Engineer: The surface this minibinder covers combines exposed hydrophobic side chains with acidic residues and polar loops. It belongs to a YopX protein domain-containing protein from the Parcubacteria group.

Target sequence: MKTIRTKSTKKGRDVSIVGEPINFRGIIYAPVNEQGVIFLFSKVHDDLGIKIEGIQQAYPDARGRRFNGRGWVEERIEFEYKASDFQTHGHDIEKCDIIVCWINDWQDCPIEVIELKNIIKEISK

Starting binder: SELSPRERRIMRLFRARLRSRAARREEAAAEEGGGSSSEAIRAFFNDEATAADMAFFRRMLRRNLGEDSESFRRLSRLIERELRERFDAALRQ

Structure prediction before any mutation:
Amino acid sequence: MKTIRTKSTKKGRDVSIVGEPINFRGIIYAPVNEQGVIFLFSKVHDDLGIKIEGIQQAYPDARGRRFNGRGWVEERIEFEYKASDFQTHGHDIEKCDIIVCWINDWQDCPIEVIELKNIIKEISK
Amino acid sequence: SELSPRERRIMRLFRARLRSRAARREEAAAEEGGGSSSEAIRAFFNDEATAADMAFFRRMLRRNLGEDSESFRRLSRLIERELRERFDAALRQ
Repeated sequence: MKTIRTKSTKKGRDVSIVGEPINFRGIIYAPVNEQGVIFLFSKVHDDLGIKIEGIQQAYPDARGRRFNGRGWVEERIEFEYKASDFQTHGHDIEKCDIIVCWINDWQDCPIEVIELKNIIKEISK
Repeated sequence: SELSPRERRIMRLFRARLRSRAARREEAAAEEGGGSSSEAIRAFFNDEATAADMAFFRRMLRRNLGEDSESFRRLSRLIERELRERFDAALRQ
């Protein structure tokens, strides 16, 4: 399995770098990439009332459902390390309902952004 | 004080977003030399992004509550109260 990591060199070999300690539901360190964001989201989606119906390789990354008071509405979800990576990747904002990220650096984003860094703090209160 | 589970989840999202925005304003104030928390507070409450957040949350409330006007009114009042409390707390600093 290929892991994407922030690289550091020690005596001519690559070593893994980890994120800040979060100690949240069996996850010791914060995400450092999109895969880490997906994994952390798997631990919190129920707390947010978002059912996950599927994960796919194509954009958008996931199909979810959220109750709106009358029924369960489809939510198209994209995962990013930083919210602004969505724009860099050239994703069509009209085909996505929610960006889930570790860091929200896109303050005027026109769609919903769920920043996991602060979600886990609110859950842990 | 009798929020439904769904209403609690919506408020969790709201509070997480407010926490994120408050942290970014504190970081911006520190980068400017940390000279005035009053400038950070004024930026927070006069910021176009804060106004956009309120508009976004009102849209999110309508989408998530549908035509449940009681829940919409209840959550709208809570959001307004929490913003006022944050503003009042910031002025005491």

How do they fit together?

Analyst: The binder's first helix lies across the target's L48, I114 and I119, reaching D47 and E122 on neighboring helices, E115 on a strand and Q107 on a loop. Its third helix and the following loop meet the target near R66 and N68. All the structures here are models, and every effect on binding is predicted from them, not measured.

Engineer: The first change is E48K, in the binder's third helix, where the glutamate has no lasting contact with the target. What happens?

Analyst: The modelled interface improves, and this mutant becomes the parent sequence. The lysine makes no lasting contact either, while the binder's R63 and G66 lose their links to the target's D97 and N68. The contacts don't explain the gain.

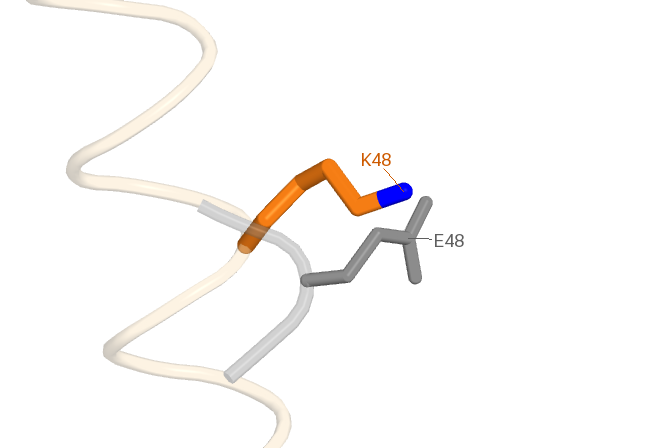
E48K, with no target residue close enough to draw; close-ups show old side chains in gray, new ones in orange and target residues in blue. Throughout, dashed lines are the polar contacts of just the one model drawn; some don't hold up in repeat predictions, and the text doesn't count them.

Engineer: And R24A, in the first helix? That arginine rests against the target's Q107.

Analyst: It is predicted to be beneficial and is carried forward. Alanine still touches Q107. It may keep that contact without the cost of ordering a long, flexible side chain, and it suits a helix.

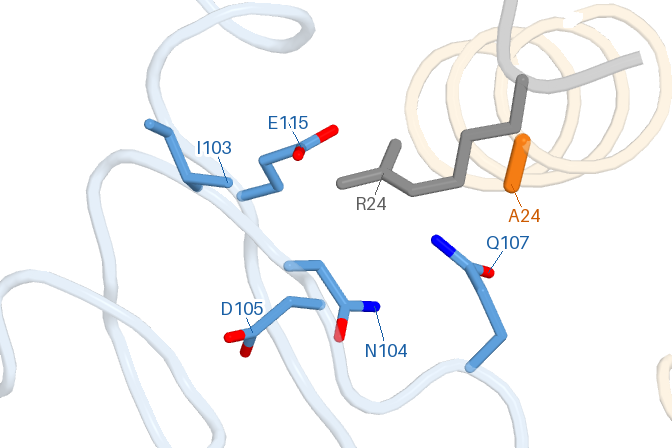
R24A beside the target's N104, D105 and Q107.

Engineer: The binder's R9 lies against the target's D47, L48 and G49. What about R9N?

Analyst: That is predicted to be neutral, so the parent sequence stays. Asparagine reaches D47 and L48 but not G49, suggesting that a positive charge is dispensable here.

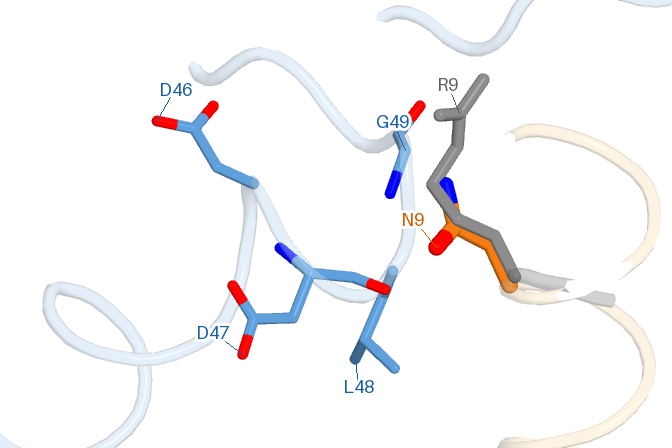
R9N with the target's D46, D47, L48 and G49.

Engineer: Next come R6M, A16K and R19E together. R6 grazes the target's F67 to G69 loop, A16 sits against its N118 and I119, and R19 touches N118 and forms a salt bridge with E122.

Analyst: The modelled interface deteriorates sharply, with no reliable placement of the binder. Lysine could crowd alanine's spot, and glutamate could repel the target's E122, but the effects can't be separated.

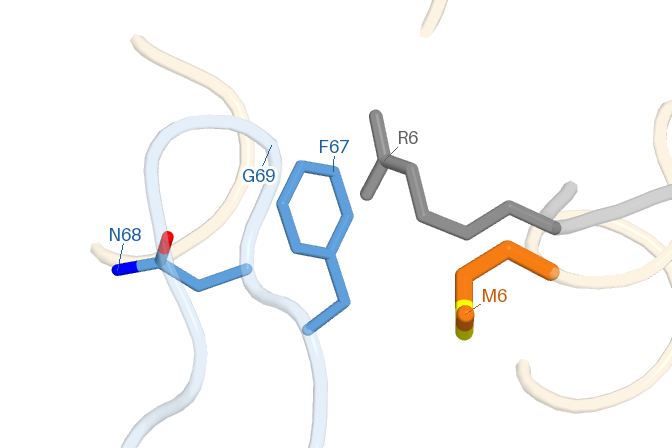
R6M laid onto the earlier pose, near the target's F67, N68 and G69.

Engineer: How does F56Q fare? This third-helix phenylalanine has no persistent target contact.

Analyst: It is computed to be highly unfavorable, and the binder's position becomes uncertain. Target contacts offer no explanation. Perhaps the ring supports the binder's own fold in a way polar glutamine cannot.

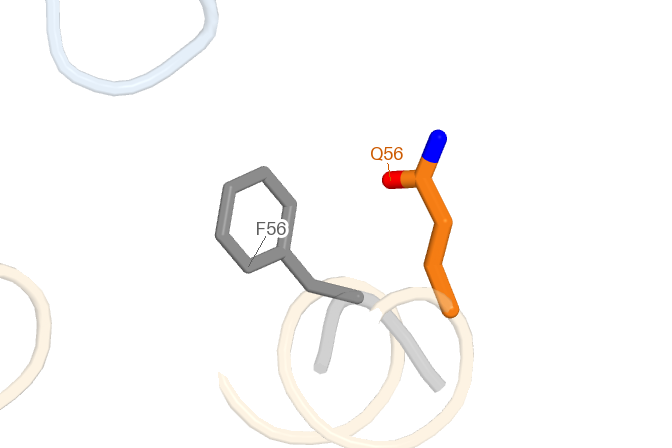
F56Q laid onto the earlier pose, with no target residue close enough to draw.

Engineer: Consider R12L, R15Y and M54R. R12 hydrogen-bonds to the target's D47 backbone and touches its L48 and I123. R15 leans on the target's E122, and M54 has no regular contact.

Analyst: The modelled interface is about as good as before, and none is kept. Leucine meets D47, L48, E122 and I123, tyrosine stays against E122, and R54 doesn't engage the target. New packing may offset the lost hydrogen bond.

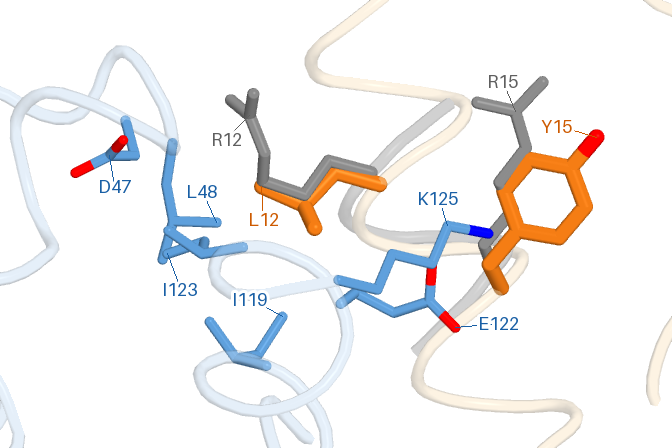
R12L and R15Y near the target's D47, L48, E122 and I123.

Engineer: What about R12L with A49S and N64S? R12 has the same contacts. In the third helix, A49 has no lasting ones and N64 brushes the target's R66 and N68.

Analyst: This combination is computed to be favorable, and all three enter the parent sequence. Leucine again meets the target's D47, L48, E122 and I123, S49 stays clear, and S64 only skims N68. Leucine plausibly suits the hydrophobic L48 and I123, but it brought no net gain in the previous mutant, so it can't take sole credit.

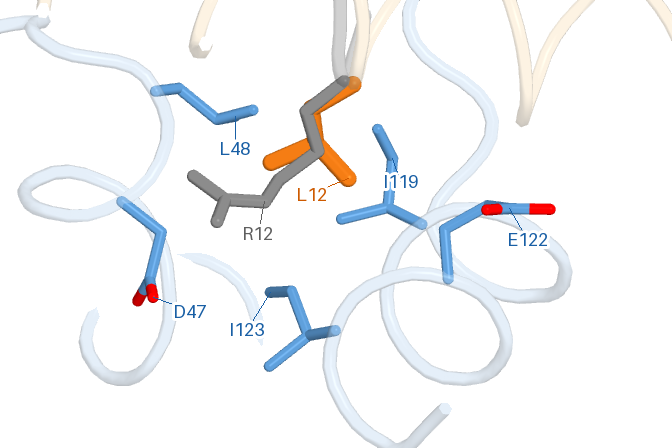
R12L among the target's D47, L48, I119, E122 and I123.

Engineer: The binder's R6 now touches the target's N68 and hydrogen-bonds to its backbone. What does R6N do?

Analyst: The prediction is neutral, and arginine stays. Asparagine merely grazes the target's F67, so the hydrogen bond appears to contribute little.

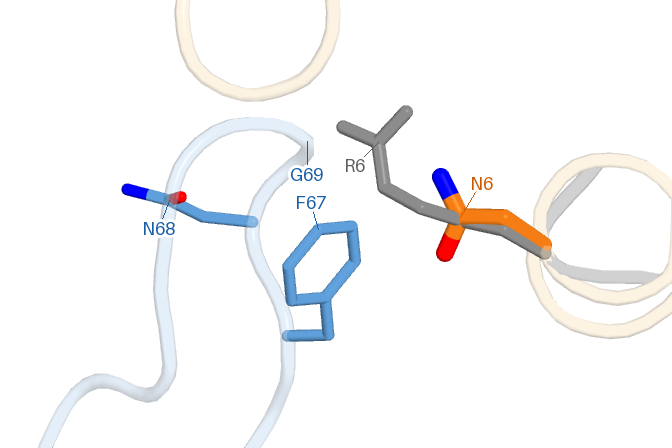
R6N by the target's F67, N68 and G69.

Engineer: Now L13Y, R19K and E67Q. L13 nestles against the target's L48 and I114, R19 touches its N118 and pairs with E122, and the binder's loop residue E67 forms a salt bridge with the target's R70.

Analyst: Together they are predicted to be strongly deleterious, leaving no trustworthy pose. Tyrosine may be too bulky and polar for leucine's hydrophobic site, though both salt-bridging residues change too.

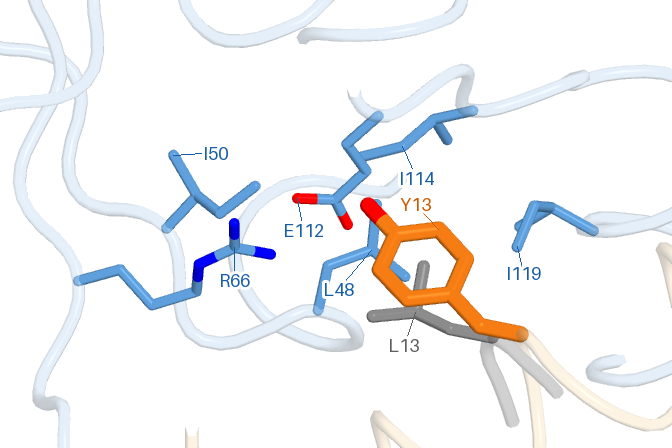
L13Y laid onto the earlier pose, near the target's L48, I50, I114 and I119.

Engineer: And I10V, A24Q and S64N? I10 has no sustained target contact, A24 touches the target's Q107, and S64 skims its N68.

Analyst: The modelled interface deteriorates. Glutamine adds hydrogen bonds to Q107 and the target's N104 backbone, V10 stays clear, and N64 brushes the target's R66 to N68. The binder's R6 loses its hydrogen bond. No single cause is evident, but extra hydrogen bonds clearly don't guarantee a better prediction.

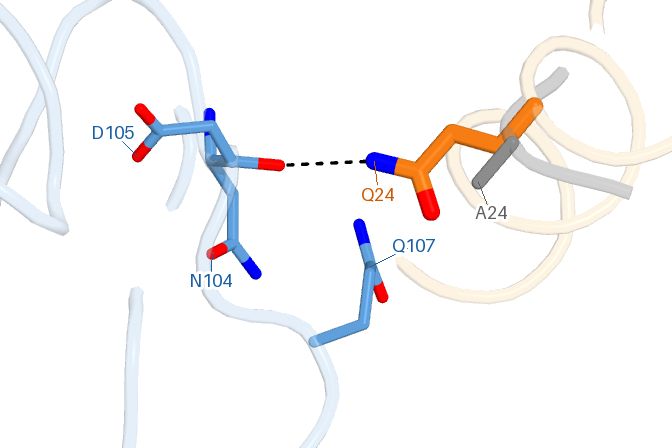
A24Q beside the target's N104, D105 and Q107.

Engineer: F44V is in the second helix, where phenylalanine makes no stable contact with the target. What is predicted?

Analyst: The change is computed to be favorable and joins the parent sequence. Valine doesn't engage the target either, but the binder's R19 now also touches the target's K121. A subtle shift in helix packing is possible, though the contacts leave the cause open.

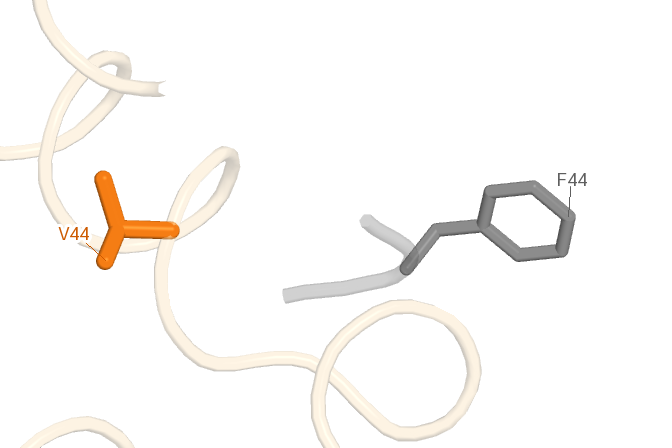
F44V, with no target residue close enough to draw.

Engineer: Take R19G. The arginine lies along the target's N118, K121 and E122, salt-bridged to E122 and near the like-charged K125.

Analyst: The modelled interface deteriorates severely. Glycine retains only a faint contact with N118. Losing the salt bridge and packing probably matters, and glycine may also loosen the helix.

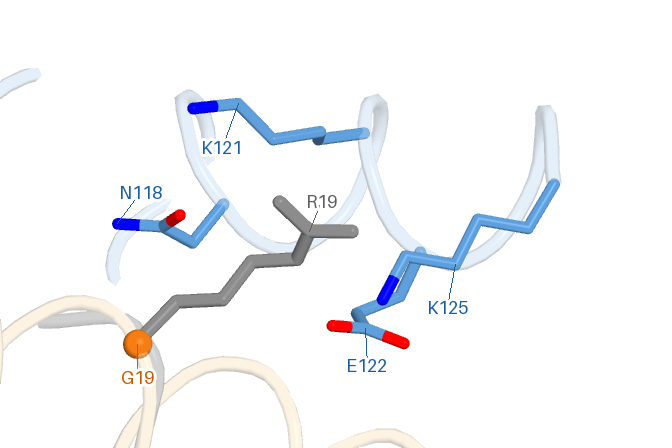
R19G facing the target's N118, K121, E122 and K125.

Engineer: What about R6E? The arginine hydrogen-bonds to the target's N68 backbone and touches G69.

Analyst: It is predicted to be neutral and isn't adopted. Glutamate rests on N68 and hydrogen-bonds to the G69 backbone instead. This loop seems to accept either charge.

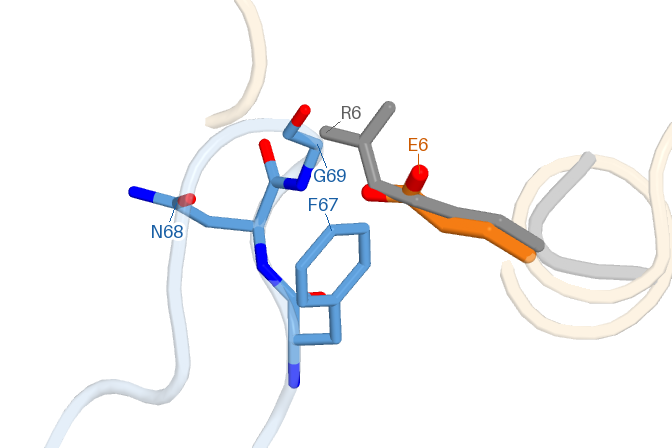
R6E by the target's F67, N68 and G69.

Engineer: And M60I, at a third-helix methionine with no consistent target contact?

Analyst: That is computed to be unfavorable. Isoleucine also stays off the target, and the binder's R6 loses touch with the target's G69. That hardly explains it; the branched side chain might fit the helix less well.

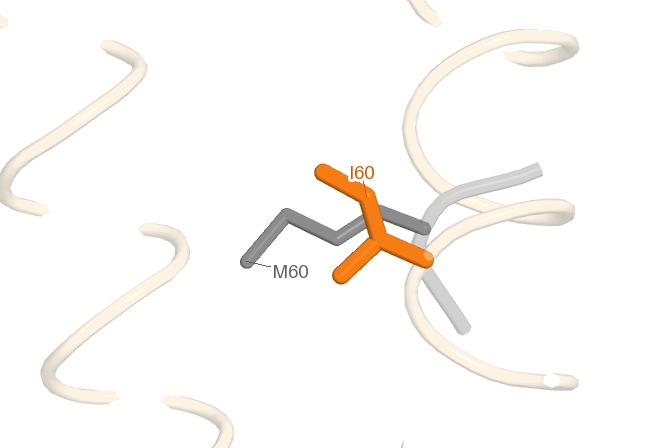
M60I, with no target residue close enough to draw.

Engineer: Next are R19M, S20G and R63E. R19 has its salt bridge and packing around the target's E122, S20 hydrogen-bonds to its Q107 and E115, and R63 now has no lasting contact.

Analyst: This mutant is predicted to be strongly deleterious. Methionine touches only E122, without a salt bridge, glycine just brushes the target's E115 and N118, and E63 stays clear. Lost polar contacts are a likely cause, though each change's share is unknown.

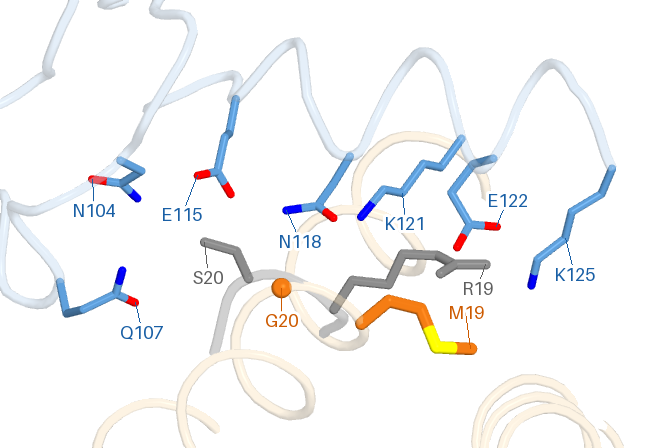
R19M and S20G near the target's Q107, E115, N118 and E122.

Engineer: How does S20H do alone, replacing the serine that bonds to the target's Q107 and E115?

Analyst: Here the modelled interface deteriorates. Histidine keeps a hydrogen bond to E115 and touches the target's N104, but both it and the binder's A24 lack contact with Q107. The ring may be too large to fit as serine does.

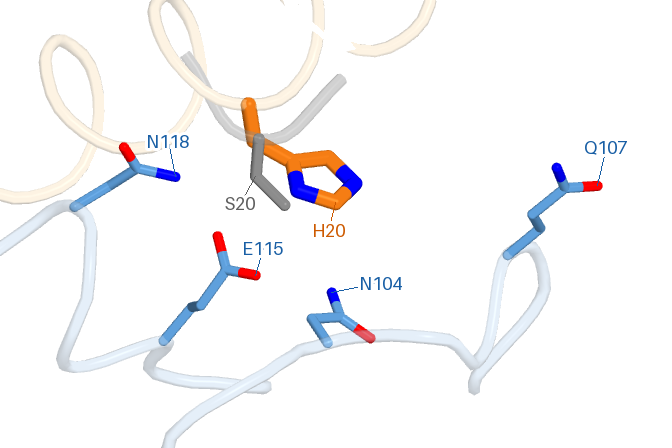
S20H among the target's N104, Q107, E115 and N118.

Engineer: What of R6E, L12M and R19K? R6 contacts the target's N68 and G69; L12 its D47, L48, E122 and I123; and R19 its N118, K121 and E122.

Analyst: The set is computed to be unfavorable. Glutamate touches N68, and methionine keeps only L48 and E122. Lysine preserves the salt bridge and the N118 contact but packs less broadly. Since R6E alone is predicted to be neutral, reduced packing at 12 or 19 is the likelier cause.

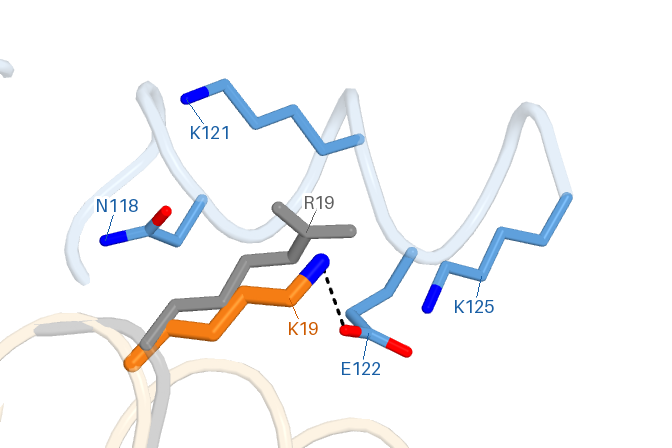
R19K facing the target's N118, K121, E122 and K125.

Engineer: And R9E, where arginine now rests on the target's L48 and G49?

Analyst: It is predicted to be deleterious. Glutamate keeps those contacts, while the binder's R6 shifts away from the target's N68 and G69. Since uncharged asparagine is tolerated, repulsion from the target's nearby D46 and D47 is a plausible reason.

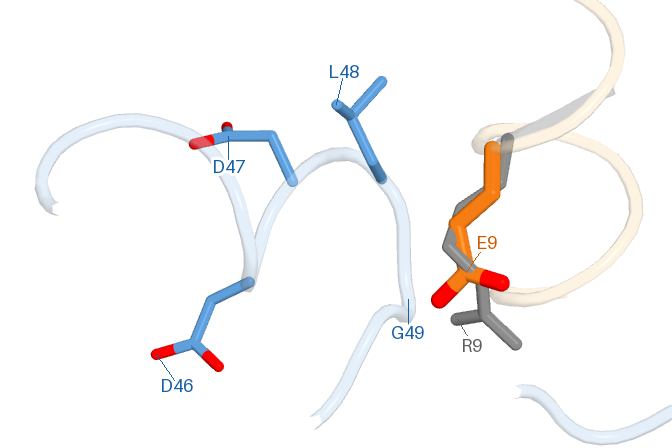
R9E with the target's D46, D47, L48 and G49.

Engineer: Which design comes out best overall?

Analyst: The one carrying R12L, R24A, F44V, E48K, A49S and N64S. Its interface is modelled with confidence and is predicted to be far better than the starting one.

Final binder: SELSPRERRIMLLFRARLRSRAAAREEAAAEEGGGSSSEAIRAVFNDKSTAADMAFFRRMLRRSLGEDSESFRRLSRLIERELRERFDAALRQ

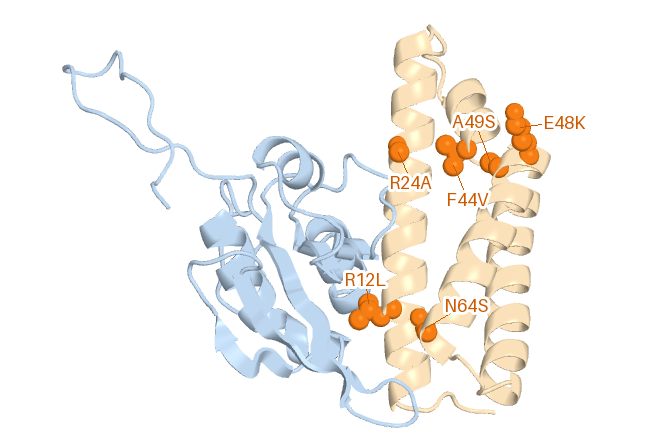
The whole final complex, with the target pale blue, the binder pale orange and side chains that differ from the start as orange spheres.

Engineer: So what does this target want from a binder?

Analyst: The predictions favor an interface carried by the first helix. The clearest preferences are arginine at binder position 19, packed along the target's helix and paired with its E122, and a small hydrogen-bonding serine at 20, between the target's Q107 and E115. Alanine is preferred to arginine at 24.

Leucines at 12 and 13 cover the target's L48, I114 and I123, and a small alanine at 16 fits against its N118 and I119, though these positions are only changed in combinations. Position 6 tolerates varied polar side chains.

The predictions argue against an acid at 9, glycine at 19 and a bulky ring at 20. They also favor keeping the binder's F56 and M60, which seem to matter without lasting contact with the target.